The target is an EfeO-type cupredoxin-like domain-containing protein from Ktedonobacter sp.

Target sequence: MKVNVTLAEYTIVSSETHFHAGMTYYFVVANRGHVVHEFMIMPEKPDGSELPPDLQYKGQLIEIEQIAPGTTMTINYTFSSSAAGRYEIACQMRGHYLAGMKLPIRVTK

Starting antibody Fv, with heavy (HC) and light (LC) chains each numbered sequentially: VH: QVQLVESGGGVVQPGRSLRLSCAASGFTFIFSEMHWVRQAPGKGLEWVAVIVLLGVVPYYADSVKGRFTISRDNSKNTLYLQMNSLRAEDTAVYYCARLTYYTTAGGGYDSIWGQGTMVTVSS VL: DIQMTQSPSTLSASVGDRVTITCRASQSVRKYLAWYQQKPGKAPKLLIYKASSLASGVPLRFSGSGSGTEFTLTISSLQPDDFATYYCQQDSPNGTFGQGTKVEIK

Modelled complex:
């Protein structure tokens, strides 16, 4: 299933925010901003604060680093049945997460 | 031409305040991550602060947190450092810099530094 | 702040020597490590970003390697223009510098 994701300063838009374990998704991630962004799927942080440097990537499911302005990157991913829960699409480039580059998503069985 | 010009340095007593300015020209300021870096006489480089594009999120070195404030005025292409509660150990040449070693719109993998402005904190 | 420790603090070398400078981070910075060169009375100059990528106009004799907590800057054949002080800098999450390595003529 194709998922269109658009990154900009400081926004994330996704065509899907509810995912099913065992289904394969084709993420098409476009950076339509002016600076480098990151595409990461990680456990949702309910208070919205930045993680410390040593925890910044803990529990992540997907990462595409260093997506240049004006480029599109792709990744195929299948969520495991043990991955059911609350996550977020995020960019953790310096200051981007705090500026609003986070989007809640769900994974269900 | 790409240029950064710092100003506002001087000699001040401990506990006083100074405001540094950095005028930028020749590049797209609003999309640039901007830094202050200092160097005490005869010493190494010490990172002080960074502010991301559009001026939304600042970060500070532990040595200056709570005392210094980085800010930017994108309409004037100007970076600022408000330095409060100054101490003798803040004595340094202060550089503003675009440390652009990641891809940005209109930039290369190159760093841009000003010539620096001297801040001396002494009684 | 993440502490960045360089070694050696001072290095004496001759033109043509292979020079290696090491930088250690107090916690992982992944690949987000830069190297700068500074000559007396001048602003620093970026040499290497993302641990191993050369900045614009930097000679090929400069190279960087490493990831996580240990990084190396290498000058394969030292030239007269390379006598300077070198700094590593972590760039994620903030921007701390190492204390510097002075490369002097032997």
């Amino acid at each position: 299933m194709k998922v269109n994701v658009t990154l900009a300063e400081y926004t994330i838009v996704s065509s899907e925010t509810h995912f099913h374990a065992g289904m394969t998704y084709y993420f098409v991630v476009a950076n339509r901003g002016h600076v480098v962004h990151e595409f990461m799927i990680m456990p949702e942080k309910p208070d919205g604060s930045e993680l410390p440097p040593d925890l910044q990537y803990k529990g992540q499911l997907i990462e595409i680093e260093q997506i240049a302005p004006g480029t599109t990157m792709t990744i195929n991913y299948t969520f495991s049945s043990s991955a059911a829960g609350r996550y977020e699409i995020a960019c953790q480039m310096r200051g981007h997460y705090l500026a609003g580059m986070k989007l809640p998503i769900r994974v269900t069985k | 031409q790409v240029q950064l010009v710092e100003s506002g340095g001087g000699v001040v007593q401990p506990g006083r305040s100074l405001r540094l300015s950095c005028a930028a020209s020749g590049f797209t300021f609003i999309f640039s991550e901007m830094h202050w870096v200092r160097q005490a006489p005869g010493k190494g480089l010490e990172w002080v602060a960074v502010i991301v594009l559009l001026g939304v999120v600042p970060y500070y070195a532990d040595s200056v947190k709570g005392r210094f404030t980085i800010s930017r005025d994108n309409s004037k292409n100007t970076l600022y450092l408000q330095m409060n509660s100054l101490r003798a150990e803040d004595t340094a040449v202060y550089y503003c810099a675009r440390l652009t070693y990641y891809t940005t719109a209109g930039g290369g993998y190159d760093s841009i530094w000003g010539q620096g402005t001297m801040v001396t904190v002494s009684s | 702040d993440i502490q960045m420790t360089q070694s050696p603090s001072t290095l004496s070398a001759s033109v043509g020597d292979r020079v290696t400078i090491t930088c250690r981070a107090s916690q992982s910075v992944r690949k987000y490590l830069a190297w700068y060169q500074q000559k007396p009375g001048k602003a620093p100059k970026l040499l290497i970003y993302k641990a191993s990528s050369l900045a614009s106009g930097v000679p090929l004799r400069f190279s960087g390697s490493g990831s996580g907590t240990e990084f190396t800057l290498t000058i394969s054949s030292l030239q007269p223009d390379d006598f300077a002080t070198y700094y590593c800098q972590q760039d994620s999450p903030n921007g701390t510098f190492g204390q510097g390595t002075k490369v002097e003529i032997k």

All structures and binding outcomes here are computed, not measured.

What do HC p.Glu33Pro and LC p.Pro93Tyr do to binding? They greatly reduce it in the prediction, so the starting design remains the baseline. There, HC Glu33 forms a salt bridge with target Arg94, while LC Pro93 hydrogen-bonds to that arginine through its backbone and rests against target Pro53. The variant has no reliable pose. Losing the charge pair is a plausible cause, but either change could be responsible.

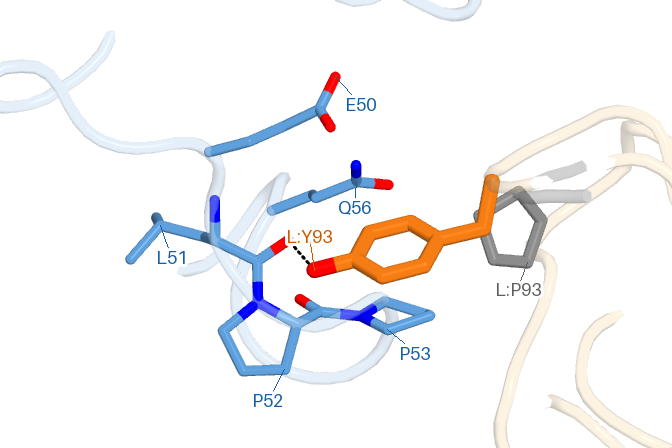
LC p.Pro93Tyr is shown with the old side chain gray, the new one orange, and target Glu50, Leu51, Pro52, Pro53 and Gln56 blue. Throughout, dashed lines are the polar contacts of just the one model drawn; the text counts only contacts that most of the models share.

Is the variant with HC p.Ala105Gln and LC p.Lys50Asp going to bind worse? No, it is predicted to bind about equally, and the baseline stays. LC Asp50 replaces packing against target Gln66 with a hydrogen bond, and LC Lys31 also bonds to Gln66. HC position 105 loses only a glancing touch on target His34. Extra hydrogen bonds need not bring a net gain.

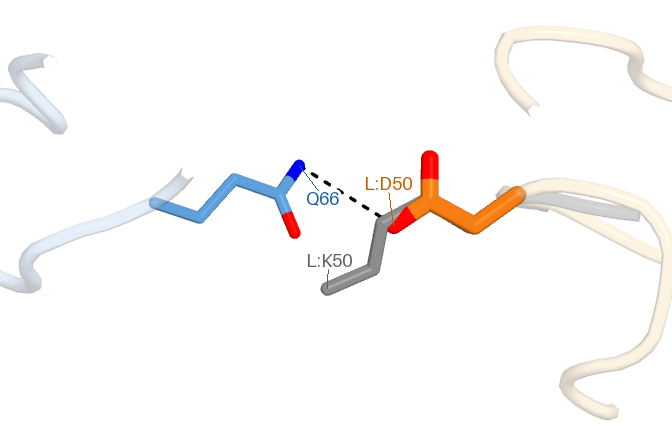
LC p.Lys50Asp is shown beside target Gln66.

Do HC p.Val56Asn and HC p.Tyr59Ser disrupt association with the target? Yes, predicted association is severely disrupted, and neither is kept. HC Val56 normally lies against target Tyr10. HC Tyr59 covers target Glu50, Arg94 and Gly95, hydrogen-bonding to Glu50 and the Gly95 backbone. Serine is probably too short to do this, although the variant yields no dependable structure and the changes cannot be separated.

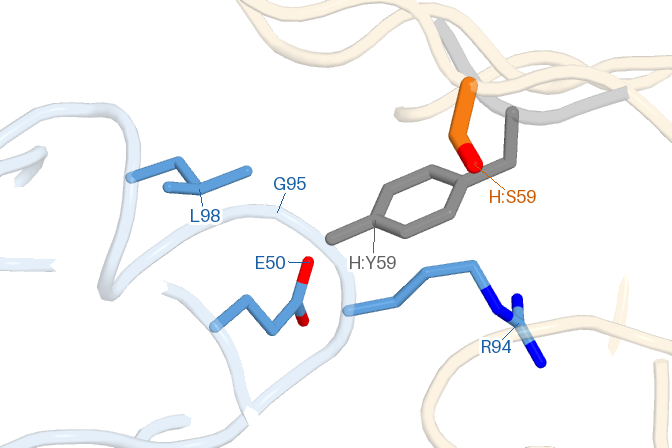
HC p.Tyr59Ser is shown with target Glu50, Arg94, Gly95 and Leu98.

Would one anticipate weaker binding with HC p.Leu54Met and LC p.Asp91Asn? Yes, weaker binding is predicted, and the baseline stands. HC Leu54 only grazes target Tyr10, whereas LC Asp91 holds target Arg94 by a salt bridge and a backbone hydrogen bond. Asparagine removes the charge, but without a trustworthy pose the cause remains open.

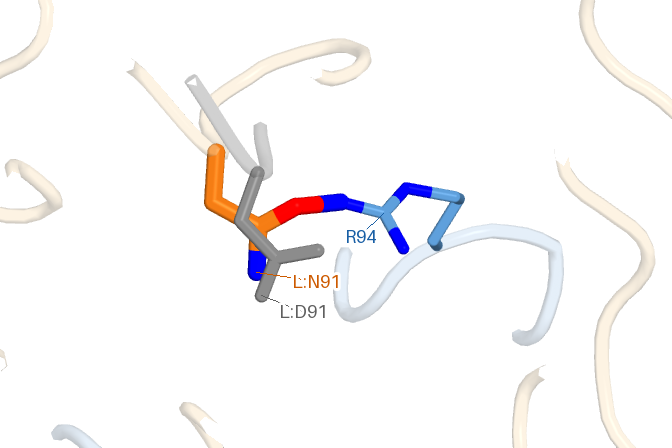
LC p.Asp91Asn is shown beside target Arg94.

What is the consequence of HC p.Val52Thr with LC p.Ser92Asn? Predicted binding is essentially unaltered, so neither is adopted. Threonine resembles valine in shape but carries a hydroxyl, and HC position 52 trades packing on target Arg94 for a hydrogen bond to target Tyr10, perhaps an even exchange. LC position 92 stays at the fringe of the interface.

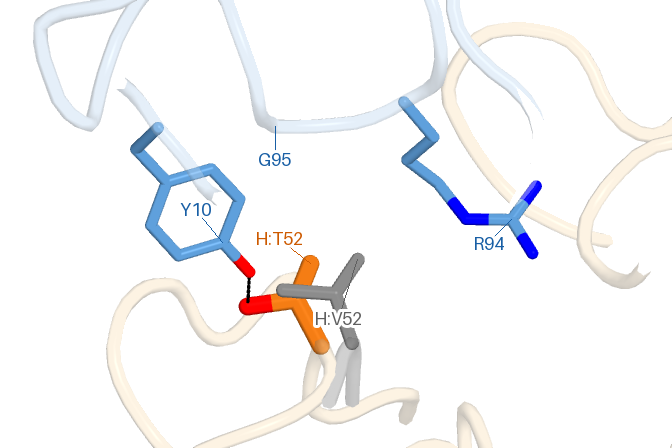
HC p.Val52Thr is shown with target Tyr10, Arg94 and Gly95.

Will HC p.Phe31Tyr with LC p.Pro93Tyr bind worse? No, about equally in the prediction, leaving the baseline in place. HC Tyr31 still leans on target His34 and adds a hydrogen bond to it. LC Tyr93 keeps contact with target Pro53 but loses the backbone bond to target Arg94. Its tolerance here suggests that HC p.Glu33Pro is the main problem in the first variant.

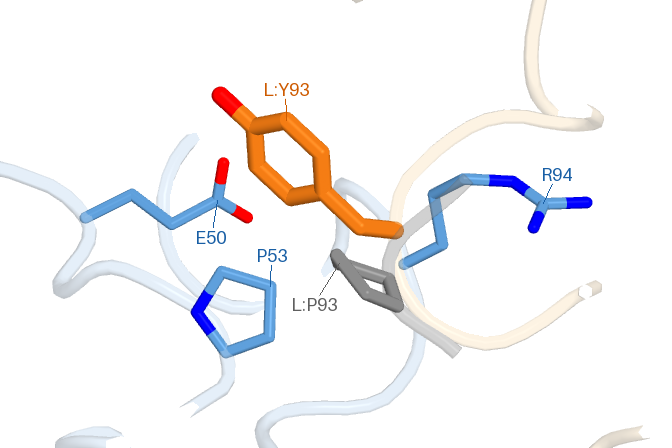
LC p.Pro93Tyr is shown with target Glu50, Pro53 and Arg94.

Does combining HC p.Phe31Tyr with HC p.Leu53Pro disrupt association? No, predicted association is strongly promoted, and this becomes the baseline. HC Tyr31 hydrogen-bonds to target His34 and packs against His34 and Val35. HC Pro53 gives up leucine's packing on target Glu9 and Tyr10, but retains the Val35 contact and the backbone bond to Tyr10. HC Leu54 now settles against that tyrosine. Proline may hold the loop in a favorable shape, though the gain belongs to the pair.

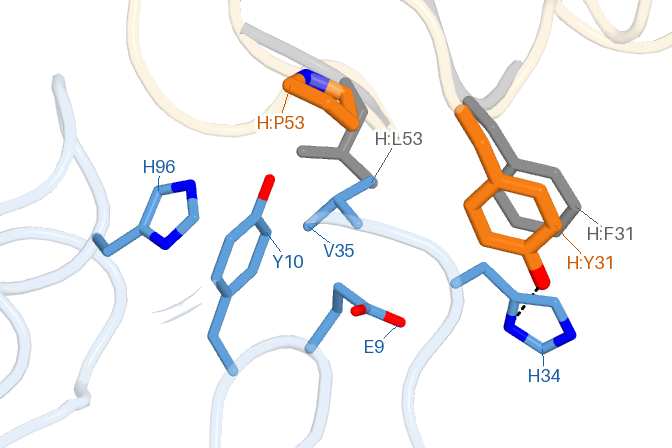
HC p.Leu53Pro and HC p.Phe31Tyr are shown with target Glu9, Tyr10, His34, Val35 and His96.

Should HC p.Leu54Phe with LC p.Lys31Tyr bind less well than this baseline? No, comparable binding is expected, and neither is retained. The larger HC Phe54 reaches target Glu9 as well as Tyr10. LC Tyr31 replaces a salt bridge to target Glu65 with a hydrogen bond and packing. Losses elsewhere may offset any benefit: HC Tyr31 leaves target Val35, and LC Tyr32 loses its bond to Glu65.

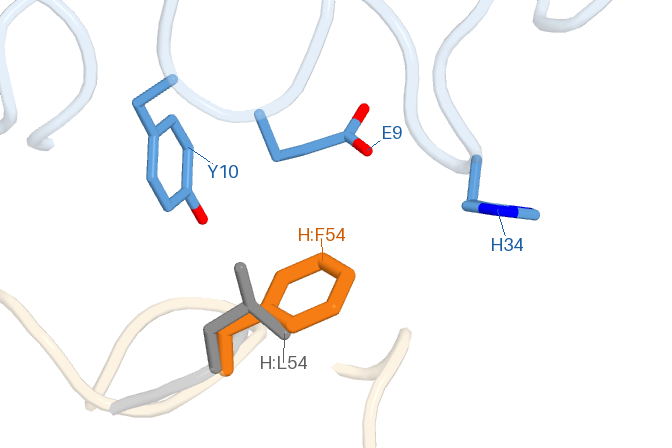
HC p.Leu54Phe is shown with target Glu9, Tyr10 and His34.

How does binding respond to HC p.Leu54Ile and HC p.Tyr59Ala? It is predicted to fall sharply, and both are dropped. No convincing pose emerges. Isoleucine keeps a hydrophobic side chain where leucine meets target Tyr10, but alanine removes the ring and hydroxyl that engage target Glu50, Arg94 and Gly95. Losing HC Tyr59 is again the likelier cause.

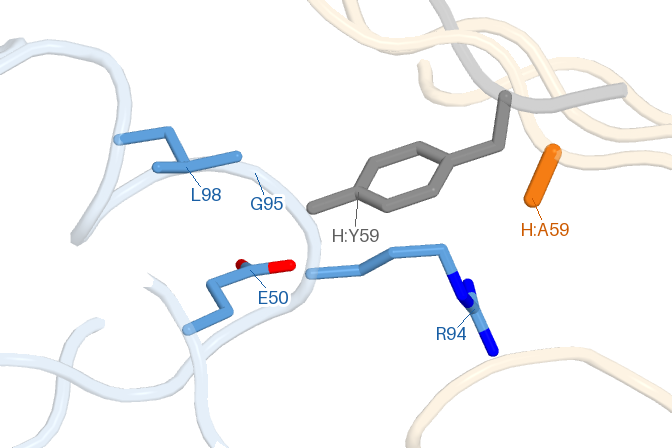
HC p.Tyr59Ala is shown with target Glu50, Arg94, Gly95 and Leu98.

Is HC p.Leu54Val with HC p.Val57Asn going to bind worse? Yes, far worse by prediction, so the baseline holds. HC Val57 sits against target Gly95, Leu98 and Ala99, a nonpolar patch with which asparagine makes no lasting contact. Although HC Val54 reaches target Tyr10 and Ala99, contacts shift elsewhere: HC Pro53 loses its hold on target Tyr10 and Val35, and HC Tyr31 its bond to target His34. The new packing apparently cannot compensate.

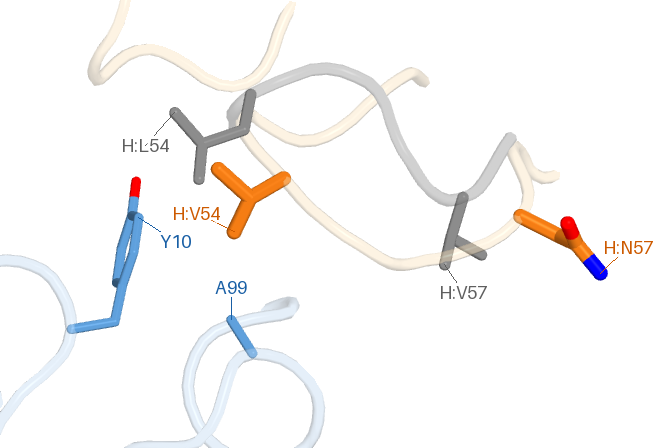
HC p.Leu54Val and HC p.Val57Asn are shown with target Tyr10 and Ala99, the old binder overlaid on the new pose.

Do HC p.Tyr102Asn and LC p.Asn94Asp disrupt association? No, modelled association is largely unaffected, and the baseline is unchanged. HC Asn102 only brushes target Val36, where the tyrosine packs, while HC Val56 gains contact with target Ala99. LC Asp94 hardly meets target Arg94, so placing an opposite charge nearby does not guarantee a salt bridge.

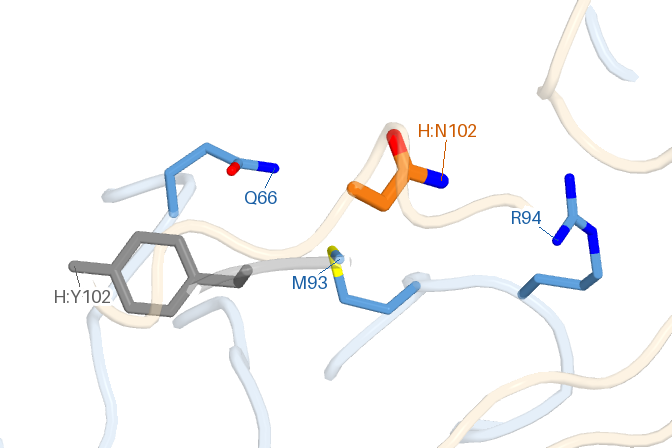
HC p.Tyr102Asn is shown with target Gln66, Met93 and Arg94, the old binder overlaid on the new pose.

Would one expect weaker binding from HC p.Tyr59Glu and HC p.Tyr109Glu? Yes, much weaker binding is expected, and neither is kept. HC Glu59 loses the tyrosine's packing and hydrogen bonds and puts a negative charge near target Glu50, probably repelling it. HC Leu54 also parts from target Tyr10. HC Tyr109 has only a faint contact with target Gln66 to lose, so suspicion falls on position 59.

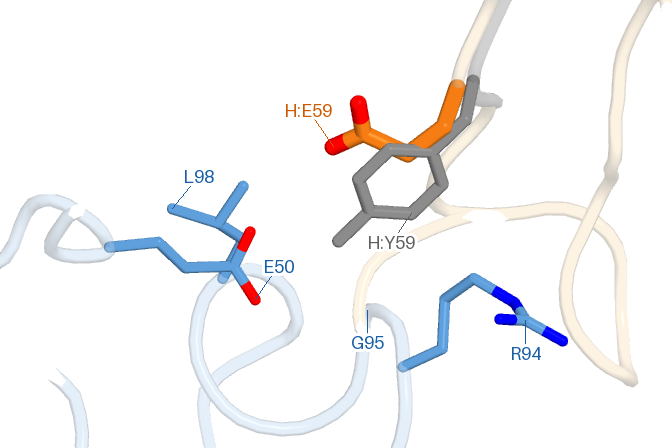
HC p.Tyr59Glu is shown with target Glu50, Arg94, Gly95 and Leu98.

What follows from HC p.Tyr31Phe and LC p.Lys31Tyr? Computed binding is about the same, and the baseline stays. HC Phe31 still packs against target His34, without the hydrogen bond or the contact with target Val35. LC Tyr31 again swaps the salt bridge to target Glu65 for a hydrogen bond and packing. The HC Tyr31 hydroxyl thus seems dispensable, pointing toward HC Pro53 for the earlier gain.

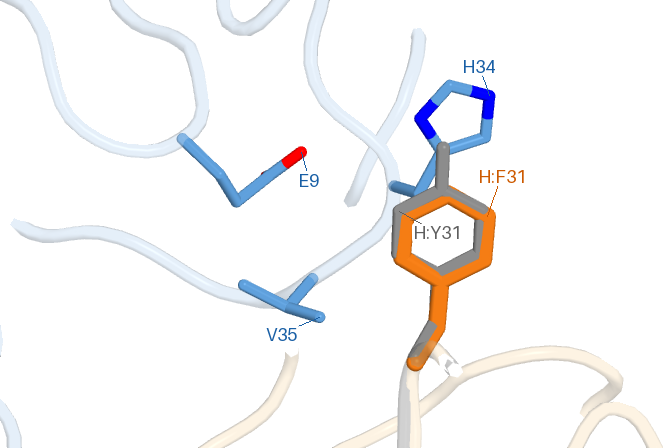
HC p.Tyr31Phe is shown with target Glu9, His34 and Val35.

Will HC p.Ile30Arg with HC p.Pro53Leu bind worse? Yes, it is predicted to bind far worse, and both are discarded. Neither residue at HC position 30 makes steady target contact. HC Leu53 regains packing on target Glu9 and Tyr10, while HC Val57 loses target Ala99. These contacts hardly explain so large a drop. It fits a loop-shaping role for proline, though the arginine may contribute.

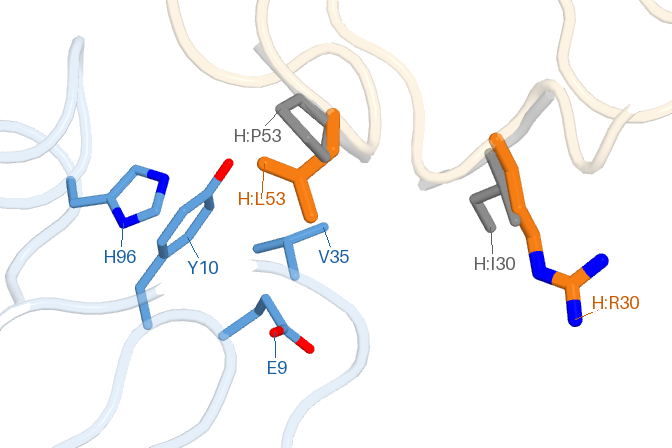
HC p.Pro53Leu and HC p.Ile30Arg are shown with target Glu9, Tyr10, Val35 and His96.

Do HC p.Val52Ile and LC p.Asp91Gln disrupt association? No, predicted association is promoted, and both enter the baseline. The larger HC Ile52 packs against target Tyr10 and Gly95 instead of Arg94. LC Gln91 gives up the salt bridge to target Arg94 but keeps the backbone bond, and HC Tyr101 and Tyr102 gain contact with target Met93. Better packing may outweigh the lost charge pair, though neither change is tested alone.

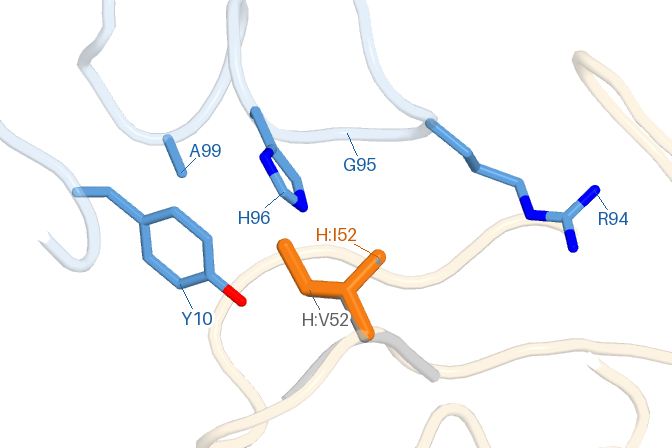
HC p.Val52Ile is shown with target Tyr10, Arg94, Gly95, His96 and Ala99.

Would one anticipate weaker binding with LC p.Ser28Asp and LC p.Asn94Leu? No, comparable binding is predicted, and neither is carried forward. LC Asp28 comes against target Asp54, while LC Ile2 loses target Pro53. LC Leu94 preserves the hydrogen bond to target Arg94, which uses the binder's backbone and so may depend little on the side chain.

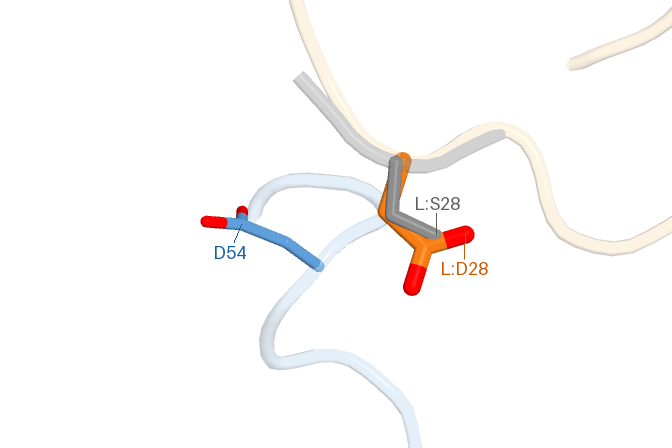
LC p.Ser28Asp is shown beside target Asp54.

The best design carries HC p.Phe31Tyr, HC p.Val52Ile, HC p.Leu53Pro and LC p.Asp91Gln. It is predicted to bind far better than the start, with a confidently modelled interface.

Final sequence: VH: QVQLVESGGGVVQPGRSLRLSCAASGFTFIYSEMHWVRQAPGKGLEWVAVIIPLGVVPYYADSVKGRFTISRDNSKNTLYLQMNSLRAEDTAVYYCARLTYYTTAGGGYDSIWGQGTMVTVSS VL: DIQMTQSPSTLSASVGDRVTITCRASQSVRKYLAWYQQKPGKAPKLLIYKASSLASGVPLRFSGSGSGTEFTLTISSLQPDDFATYYCQQQSPNGTFGQGTKVEIK

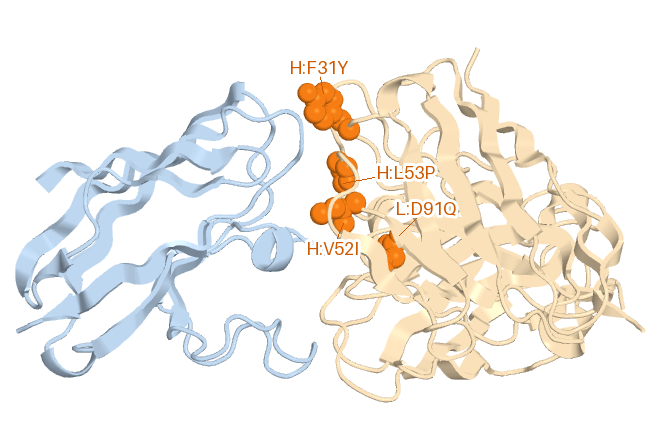
The final complex is shown with the target pale blue, the binder pale orange, and side chains differing from the start as orange spheres.

The predictions favor a binder that surrounds target Arg94 with an acid at HC 33, tyrosines at HC 59 and 101, and backbone hydrogen bonds from LC 91, 93 and 94. They also favor a largely hydrophobic HC loop, with Ile52, Pro53, Leu54, Val56 and Val57 spanning target Tyr10, Val35, Gly95, Leu98 and Ala99. An aromatic ring at HC 31 suits target His34, while LC 31 and 50, near target Glu65 and Gln66, appear more permissive.

Because the changes come in pairs, individual preferences are inferences. The predictions argue against small or acidic replacements for HC Tyr59, proline at HC 33, a polar side chain at HC 57, and returning HC Pro53 to leucine.